The surface that the binder covered was a patch of strands and neighboring loops on a heavy-metal-binding protein from Flavobacterium croceum, shown here as what may be a single domain. It offered isoleucines and tyrosines to lean against, with charged side chains among them.

Target sequence: MSFKKLFSICILASLISCLGYSPTPYFTRLAEEQKCDNPPTQVDLYFEGEPTNFSYTKIGIIEVKGGYTDKDDVVINSMKQEAIKRCCNAIIGIKKMYSTEQMGILFDSKNQEKYQAVVYYGIAVQKK

Starting minibinder, 65 residues: MSEEERKLGEILENLKSFVEKGNLTKEQAKEVREAIQKILKTDDYIDFLATVVSILKALEKIEKQ

Computed backbone of the complex, before any changes:
Amino acid sequence: MSFKKLFSICILASLISCLGYSPTPYFTRLAEEQKCDNPPTQVDLYFEGEPTNFSYTKIGIIEVKGGYTDKDDVVINSMKQEAIKRCCNAIIGIKKMYSTEQMGILFDSKNQEKYQAVVYYGIAVQKK
Amino acid sequence: MSEEERKLGEILENLKSFVEKGNLTKEQAKEVREAIQKILKTDDYIDFLATVVSILKALEKIEKQ
Repeated sequence: MSFKKLFSICILASLISCLGYSPTPYFTRLAEEQKCDNPPTQVDLYFEGEPTNFSYTKIGIIEVKGGYTDKDDVVINSMKQEAIKRCCNAIIGIKKMYSTEQMGILFDSKNQEKYQAVVYYGIAVQKK
Repeated sequence: MSEEERKLGEILENLKSFVEKGNLTKEQAKEVREAIQKILKTDDYIDFLATVVSILKALEKIEKQ
């Protein structure tokens, strides 16, 4: 494979994420930013209605919209990664919803397709 | 849903409508967003996360104009 072809493939792969092919996280911070010297290795999940039998600090709110054909596990994993970035070891109040989104087709800017995106909401917390 | 939670939901929907009118300046939108975030630290709004995110996104969009 020539260097030009490899370089072009890398550039195109970078652009695909802008067309709705991957999960789209959103985070809004509620607590002051803190240095994360010891990021968590796992994130506990608590869905809407589940009791939380621990004290915690609210760090922020996460929304993750799935890309084209993303299933629950892919979207939830993106949600966990967002929590880890923010030094959170749990997400509470998790709720699943659906949203109609559009997917751009690379090299055909006039043709877009609608799809049902899986969307998850939750509150990223640090267990005390 | 408790009466208190129902009232909170109504307040949040009214706030969403107010922000979506688009009459806020960048500085006003920042002040409103920061006030909302301060309240969200302590209050229970788990049932309204989608509405909360919608409001915050709308305010952030105004702030970035």

The binder's second helix ran past the target's Thr28, Leu30 and Lys58. A loop then led into its third helix, which lay over the target's Ile61, Tyr121, Ile123 and Tyr26. The structures and binding effects described here, however plausible, were computed and never measured.

## Round 1: L40R and D43E

The binder's Leu40 rested on the target's Leu30, and both it and Asp43 made backbone hydrogen bonds with the target's Lys58. With L40R and D43E, the predicted grip loosened. Arg40 kept its bond but left Leu30, and Glu43 held no lasting contact. The binder's Tyr45 gained a bond to Lys58, apparently too little to compensate.

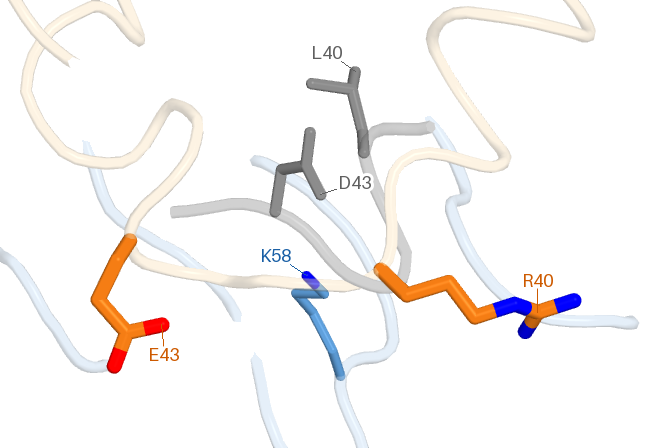
L40R and D43E by the target's Lys58, with the old binder laid onto the new pose, old side chains gray, new ones orange and target residues blue. Each close-up shows one of several predicted models, with close polar atoms joined by dashes; the description keeps to bonds found in a majority of the models.

## Round 2: L40V and K41E

L40V shortened the same leucine, while K41E reversed the charge of a lysine that only grazed the target's Leu30 and Lys58. The modelled binding was weaker than in the running best. Val40 kept the leucine's contacts and Glu41 gained a backbone bond with Lys58. However, the binder's Gln37 lost its bond to the target's Thr28, and its Glu60 stopped leaning on Tyr26, suggesting a small shift in seating.

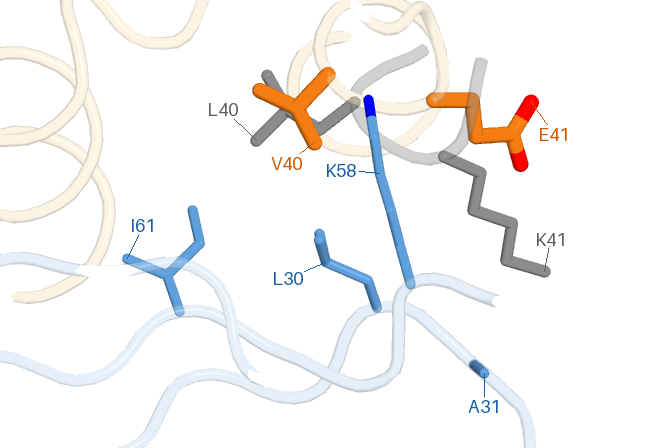
L40V and K41E with the target's Leu30, Ala31, Lys58 and Ile61.

## Round 3: Y45M and L56F

The binder's Tyr45 lay against the target's Ile61 and Ile123, and its Leu56 against Thr28. The predicted effect of Y45M with L56F was strongly unfavorable. No reliable placement emerged, so neither swap could be singled out.

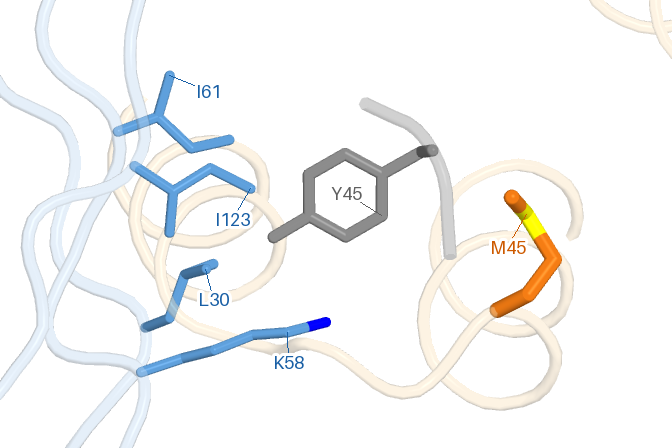
Y45M laid onto the earlier design's pose, with the target's Leu30, Lys58, Ile61 and Ile123.

## Round 4: T25S

T25S removed a methyl group from a binder loop residue with no regular target contact. In the prediction, this mutant looked like a step backward. The serine made no contact either, leaving the loss unexplained.

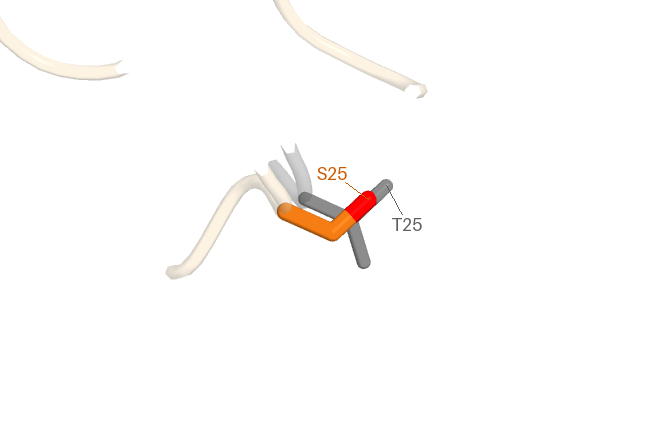
T25S, with no target residue near enough to draw.

## Round 5: L49M

The binder's Leu49 nestled among the target's Ile61, Tyr121, Gly122 and Ile123. Upon L49M, the complex was predicted to form about as readily. Methionine touched only Ile61 and Tyr121, but the binder's Ile46 reached the target's Glu48 and its Asp47 formed a salt bridge with Lys95. Gains and losses may have cancelled, and leucine stayed.

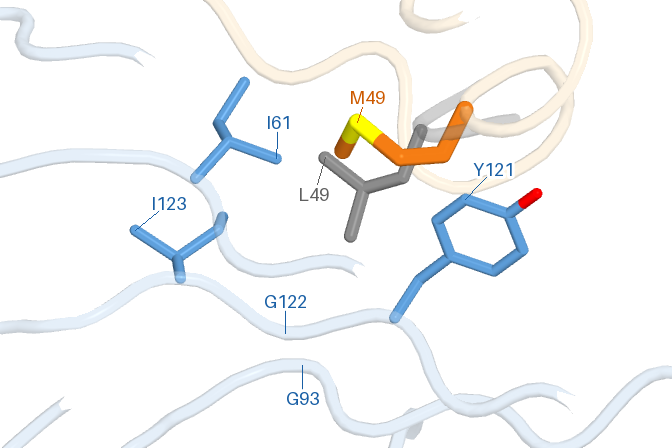
L49M among the target's Ile61, Gly93, Tyr121, Gly122 and Ile123.

## Round 6: K41V and A50L

K41V replaced the binder's marginal lysine, and A50L enlarged an alanine set against the target's Met97 and Tyr121. Together they weakened predicted binding sharply, leaving the binder's position uncertain. Leucine may have been too big for a space that suited a methyl group, though valine could have contributed.

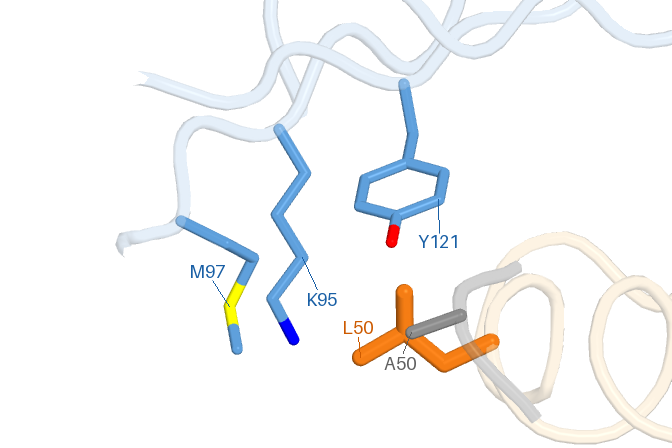
A50L beside the target's Lys95, Met97 and Tyr121.

## Round 7: I46L and A50Y

I46L reshaped a binder residue lying on the target's Gly93 and Ile123, and A50Y put a ring in place of the alanine by Met97 and Tyr121. The computed grip loosened greatly, with no dependable binding arrangement. Crowding at position 50 was again a plausible cause, but it was not isolated.

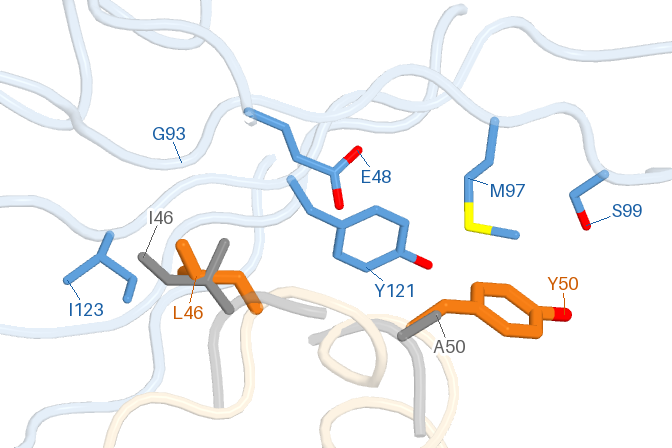
I46L and A50Y with the target's Glu48, Gly93, Met97, Ser99, Tyr121 and Ile123.

## Round 8: D47L

The binder's Asp47 sat near the target's Glu48, a pairing of like charges that D47L removed. Predicted binding was far weaker than in the running best, and the model could not place the binder with confidence. The aspartate may have supported its loop, or suited these charged surroundings better than a greasy side chain.

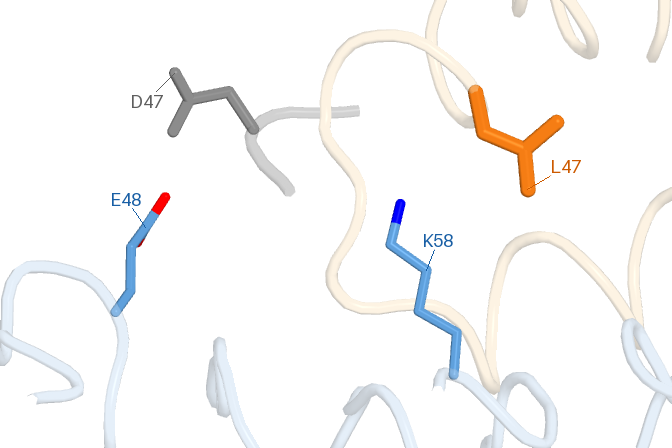
D47L laid onto the earlier design's pose, with the target's Glu48 and Lys58.

## Round 9: L40R

L40R alone replaced the binder leucine that touched the target's Leu30 and Lys58. Its computed effect was unfavorable. Arginine found no stable partner, and the binder's Asp43 lost its bond with Lys58, although Thr42 gained one. A positive charge was probably a poor substitute between a leucine and a lysine.

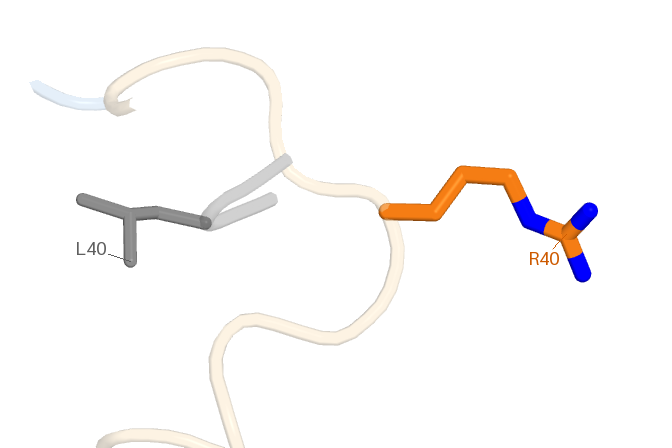
L40R with the old binder laid onto the new pose and no target residue close enough to draw.

## Round 10: K41Q and L56F

K41Q neutralized the binder lysine skimming the target's Leu30 and Lys58, while L56F enlarged the residue on Thr28. This mutant looked like a predicted improvement and became the running best. Gln41 hydrogen-bonded to the backbone of Leu30, Phe56 stayed on Thr28, and the binder's Val52 and Val53 both reached the target's Ile61. These gains seemingly outweighed contacts lost by its Gln37 and Ile46. Credit could not be divided, but Phe56 was evidently tolerable, which pointed to Y45M or the pairing in round 3.

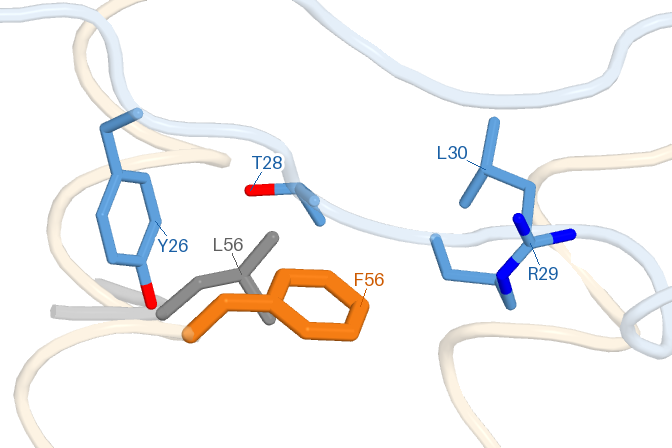
L56F with the target's Tyr26, Thr28, Arg29 and Leu30.

## Round 11: L40I and F56Y

L40I moved the branch of the binder side chain on the target's Leu30, and F56Y added a hydroxyl to the ring on Thr28. The complex was expected to form less readily. Both residues kept their contacts, but the binder's Gln37 lost its bond to the backbone of the target's Arg29, perhaps through a subtle change in fit.

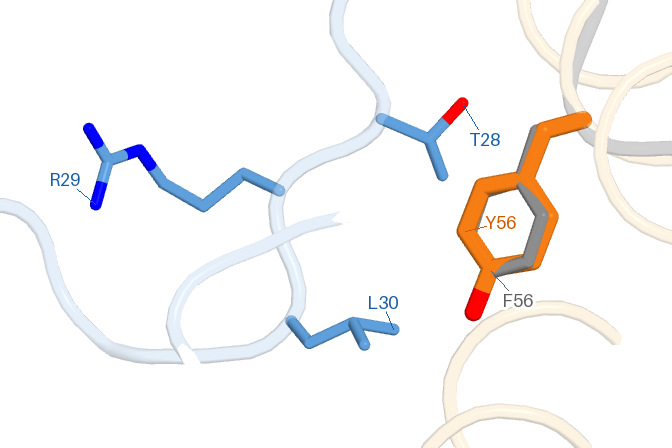
F56Y beside the target's Thr28, Arg29 and Leu30.

## Round 12: T42I and L49R

The binder's Thr42 only brushed the target's Lys58, whereas Leu49 sat in the patch around Ile61 and Tyr121. T42I with L49R greatly weakened modelled binding. Ile42 made no lasting contact. Arg49 formed a salt bridge with the target's Glu48 and a bond to the Gly93 backbone, but the binder's Ala50 left Met97. Putting a charge into a largely nonpolar patch may have cost more than the new bonds repaid.

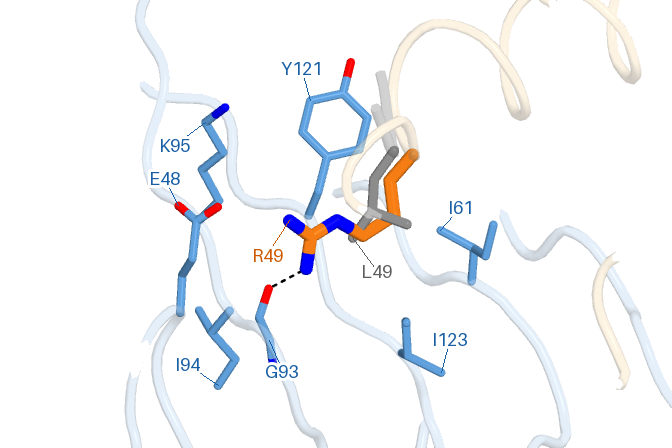
L49R with the target's Glu48, Ile61, Gly93, Ile94, Lys95, Tyr121 and Ile123.

## Round 13: D43Y and S54A

The binder's Asp43 made a backbone bond with the target's Lys58, and Ser54 had no regular partner. With D43Y and S54A, the predicted grip tightened, and both were carried forward. Tyr43 kept the bond and Ala54 stayed clear of the target. The binder's Gln41 and Tyr45 now engaged Lys58, and Gln37 regained Leu30. The benefit seemed indirect, perhaps from a reseated loop or alanine's preference for helices.

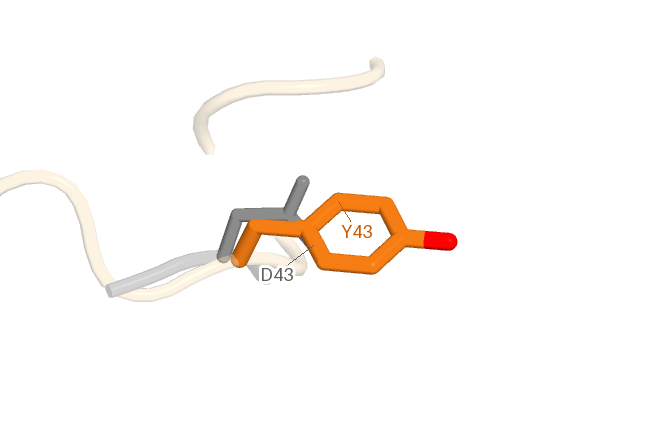
D43Y, with no target residue within drawing range.

## Round 14: D47M and A50L

D47M replaced the binder's aspartate near the target's Glu48, and A50L its alanine on Met97 and Tyr121. Computed binding was much weaker than in the running best, and no trustworthy complex appeared. The result echoed earlier losses at both positions, so either swap could have been responsible.

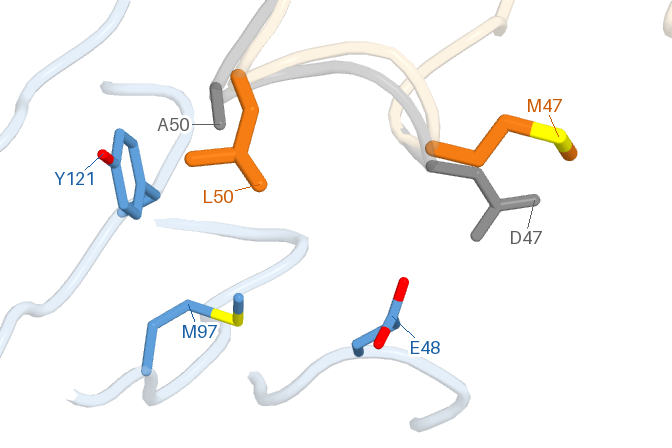
A50L and D47M with the target's Glu48, Met97 and Tyr121.

## Round 15: Y45L

By now the binder's Tyr45 touched the target's Leu30, Lys58, Ile61 and Ile123. The predicted effect of Y45L was favorable, making it the running best. Leu45 itself held no steady contact, and Gln41 lost its bond to Lys58. Instead, the binder's Asp44 formed a salt bridge with Lys58, hydrogen-bonded to the target's Tyr56 and lay against Ile123. The loop apparently rearranged to bring that aspartate into play. Simply removing the ring might not have sufficed, given the earlier result with methionine.

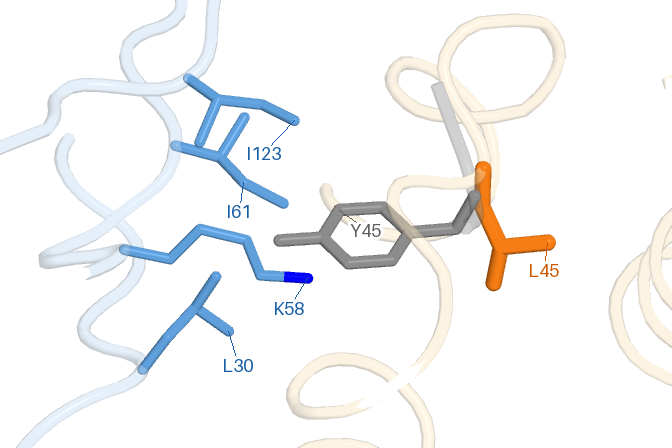
Y45L with the target's Leu30, Lys58, Ile61 and Ile123.

## Round 16: L40I and T42E

L40I and T42E changed the binder's leucine on the target's Leu30 and its threonine at the edge of Lys58. In the model, this looked like a long step backward. Ile40 kept Leu30 but lost the backbone bond with Lys58, and Glu42 found no partner. The binder's Asp44 lost all its contacts, which probably accounted for much of the drop.

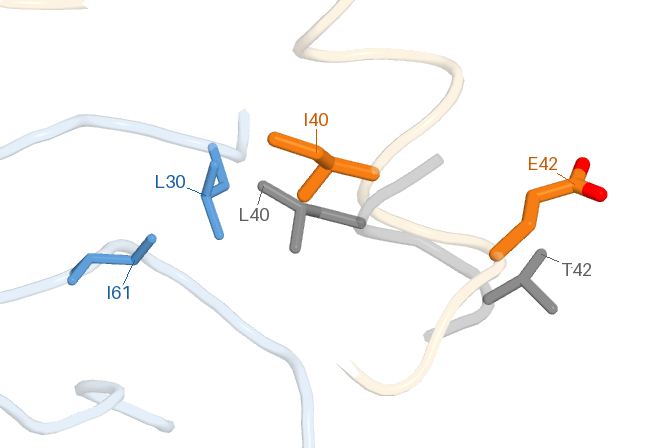
L40I and T42E with the target's Leu30 and Ile61.

## Round 17: L8M and E20Q

L8M and E20Q altered residues in the binder's first helix, neither in regular contact with the target. The complex was predicted to form less readily. Both positions stayed off the interface, and the binder's Asp44 slipped from the target's Ile123. The contacts offered little further explanation.

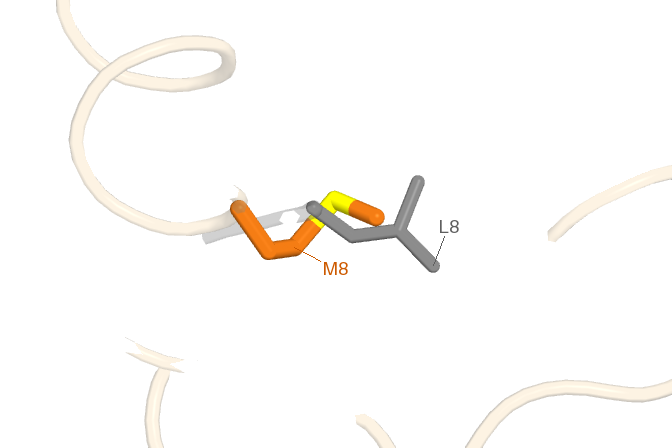
L8M, with no target residue near enough to show.

## Round 18: L40I and D47P

L40I again replaced the binder's leucine by the target's Leu30 and Lys58. D47P removed an aspartate that, though still near the target's Glu48, now formed a salt bridge with Lys95. The pair sharply weakened predicted binding. Ile40 kept its contacts, but Pro47 hardly reached either charged residue. The binder's Tyr43 and Asp44 also lost their bonds to the target, suggesting a distorted loop.

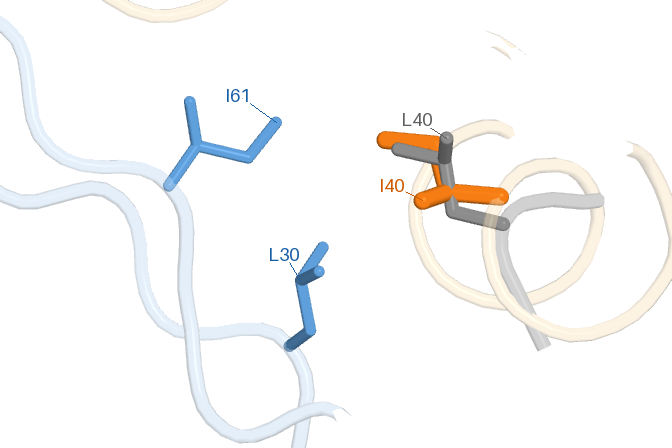
L40I beside the target's Leu30 and Ile61.

## Round 19: D44G

The binder's Asp44 engaged the target's Tyr56, Lys58 and Ile123, and D44G removed its side chain. The modelled grip loosened drastically, and the binder had no convincing placement. This lone swap supported the idea that the aspartate anchored the loop, although glycine's flexibility may have added to the loss.

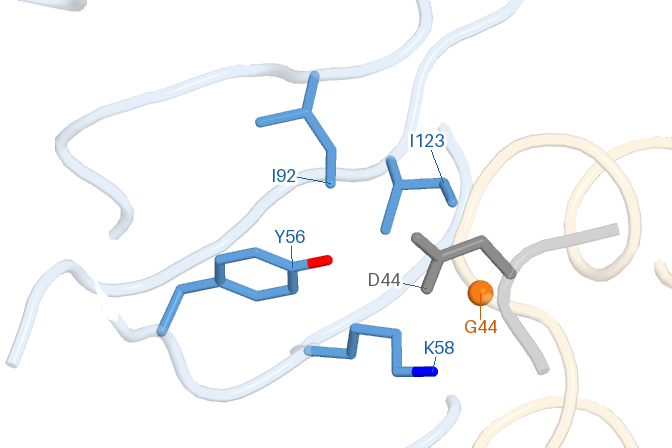
D44G laid onto the earlier design's pose, with the target's Tyr56, Lys58, Ile92 and Ile123.

## What the predictions favored

The best design came from round 15 and carried K41Q, D43Y, Y45L, S54A and L56F. Its predicted binding was far better than at the start, and its interface was modelled with confidence.

Final sequence: MSEEERKLGEILENLKSFVEKGNLTKEQAKEVREAIQKILQTYDLIDFLATVVAIFKALEKIEKQ

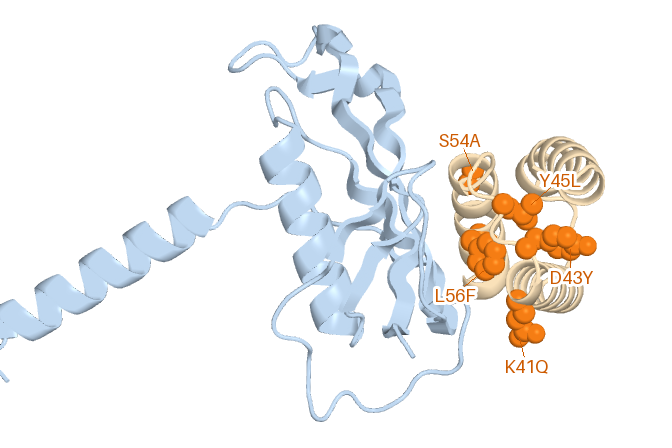
The final complex, with the target pale blue, the binder pale orange and side chains that differ from the start as orange spheres.

The predictions favored a nonpolar center on the binder: Leu49, Val52 and Val53 over the patch formed by the target's Ile61, Tyr121 and Ile123, with a small Ala50 against Met97. Leucine suited position 40 beside the target's Leu30, and phenylalanine fitted position 56 on Thr28.

Around that center, they favored polar partners. The binder's Asp44, with leucine next door at 45, paired with the target's Lys58 and Tyr56, and Asp47 paired with Lys95. The binder's Gln37, Lys57 and Glu60, never swapped, bonded to the target's Arg29 backbone, Glu63 and Tyr26, respectively.

The clearest things to avoid were losing either loop aspartate and putting arginine at binder position 40. Bulk at 50, charge at 49, and valine or isoleucine at 40 also accompanied weaker predicted binding, though only in paired swaps.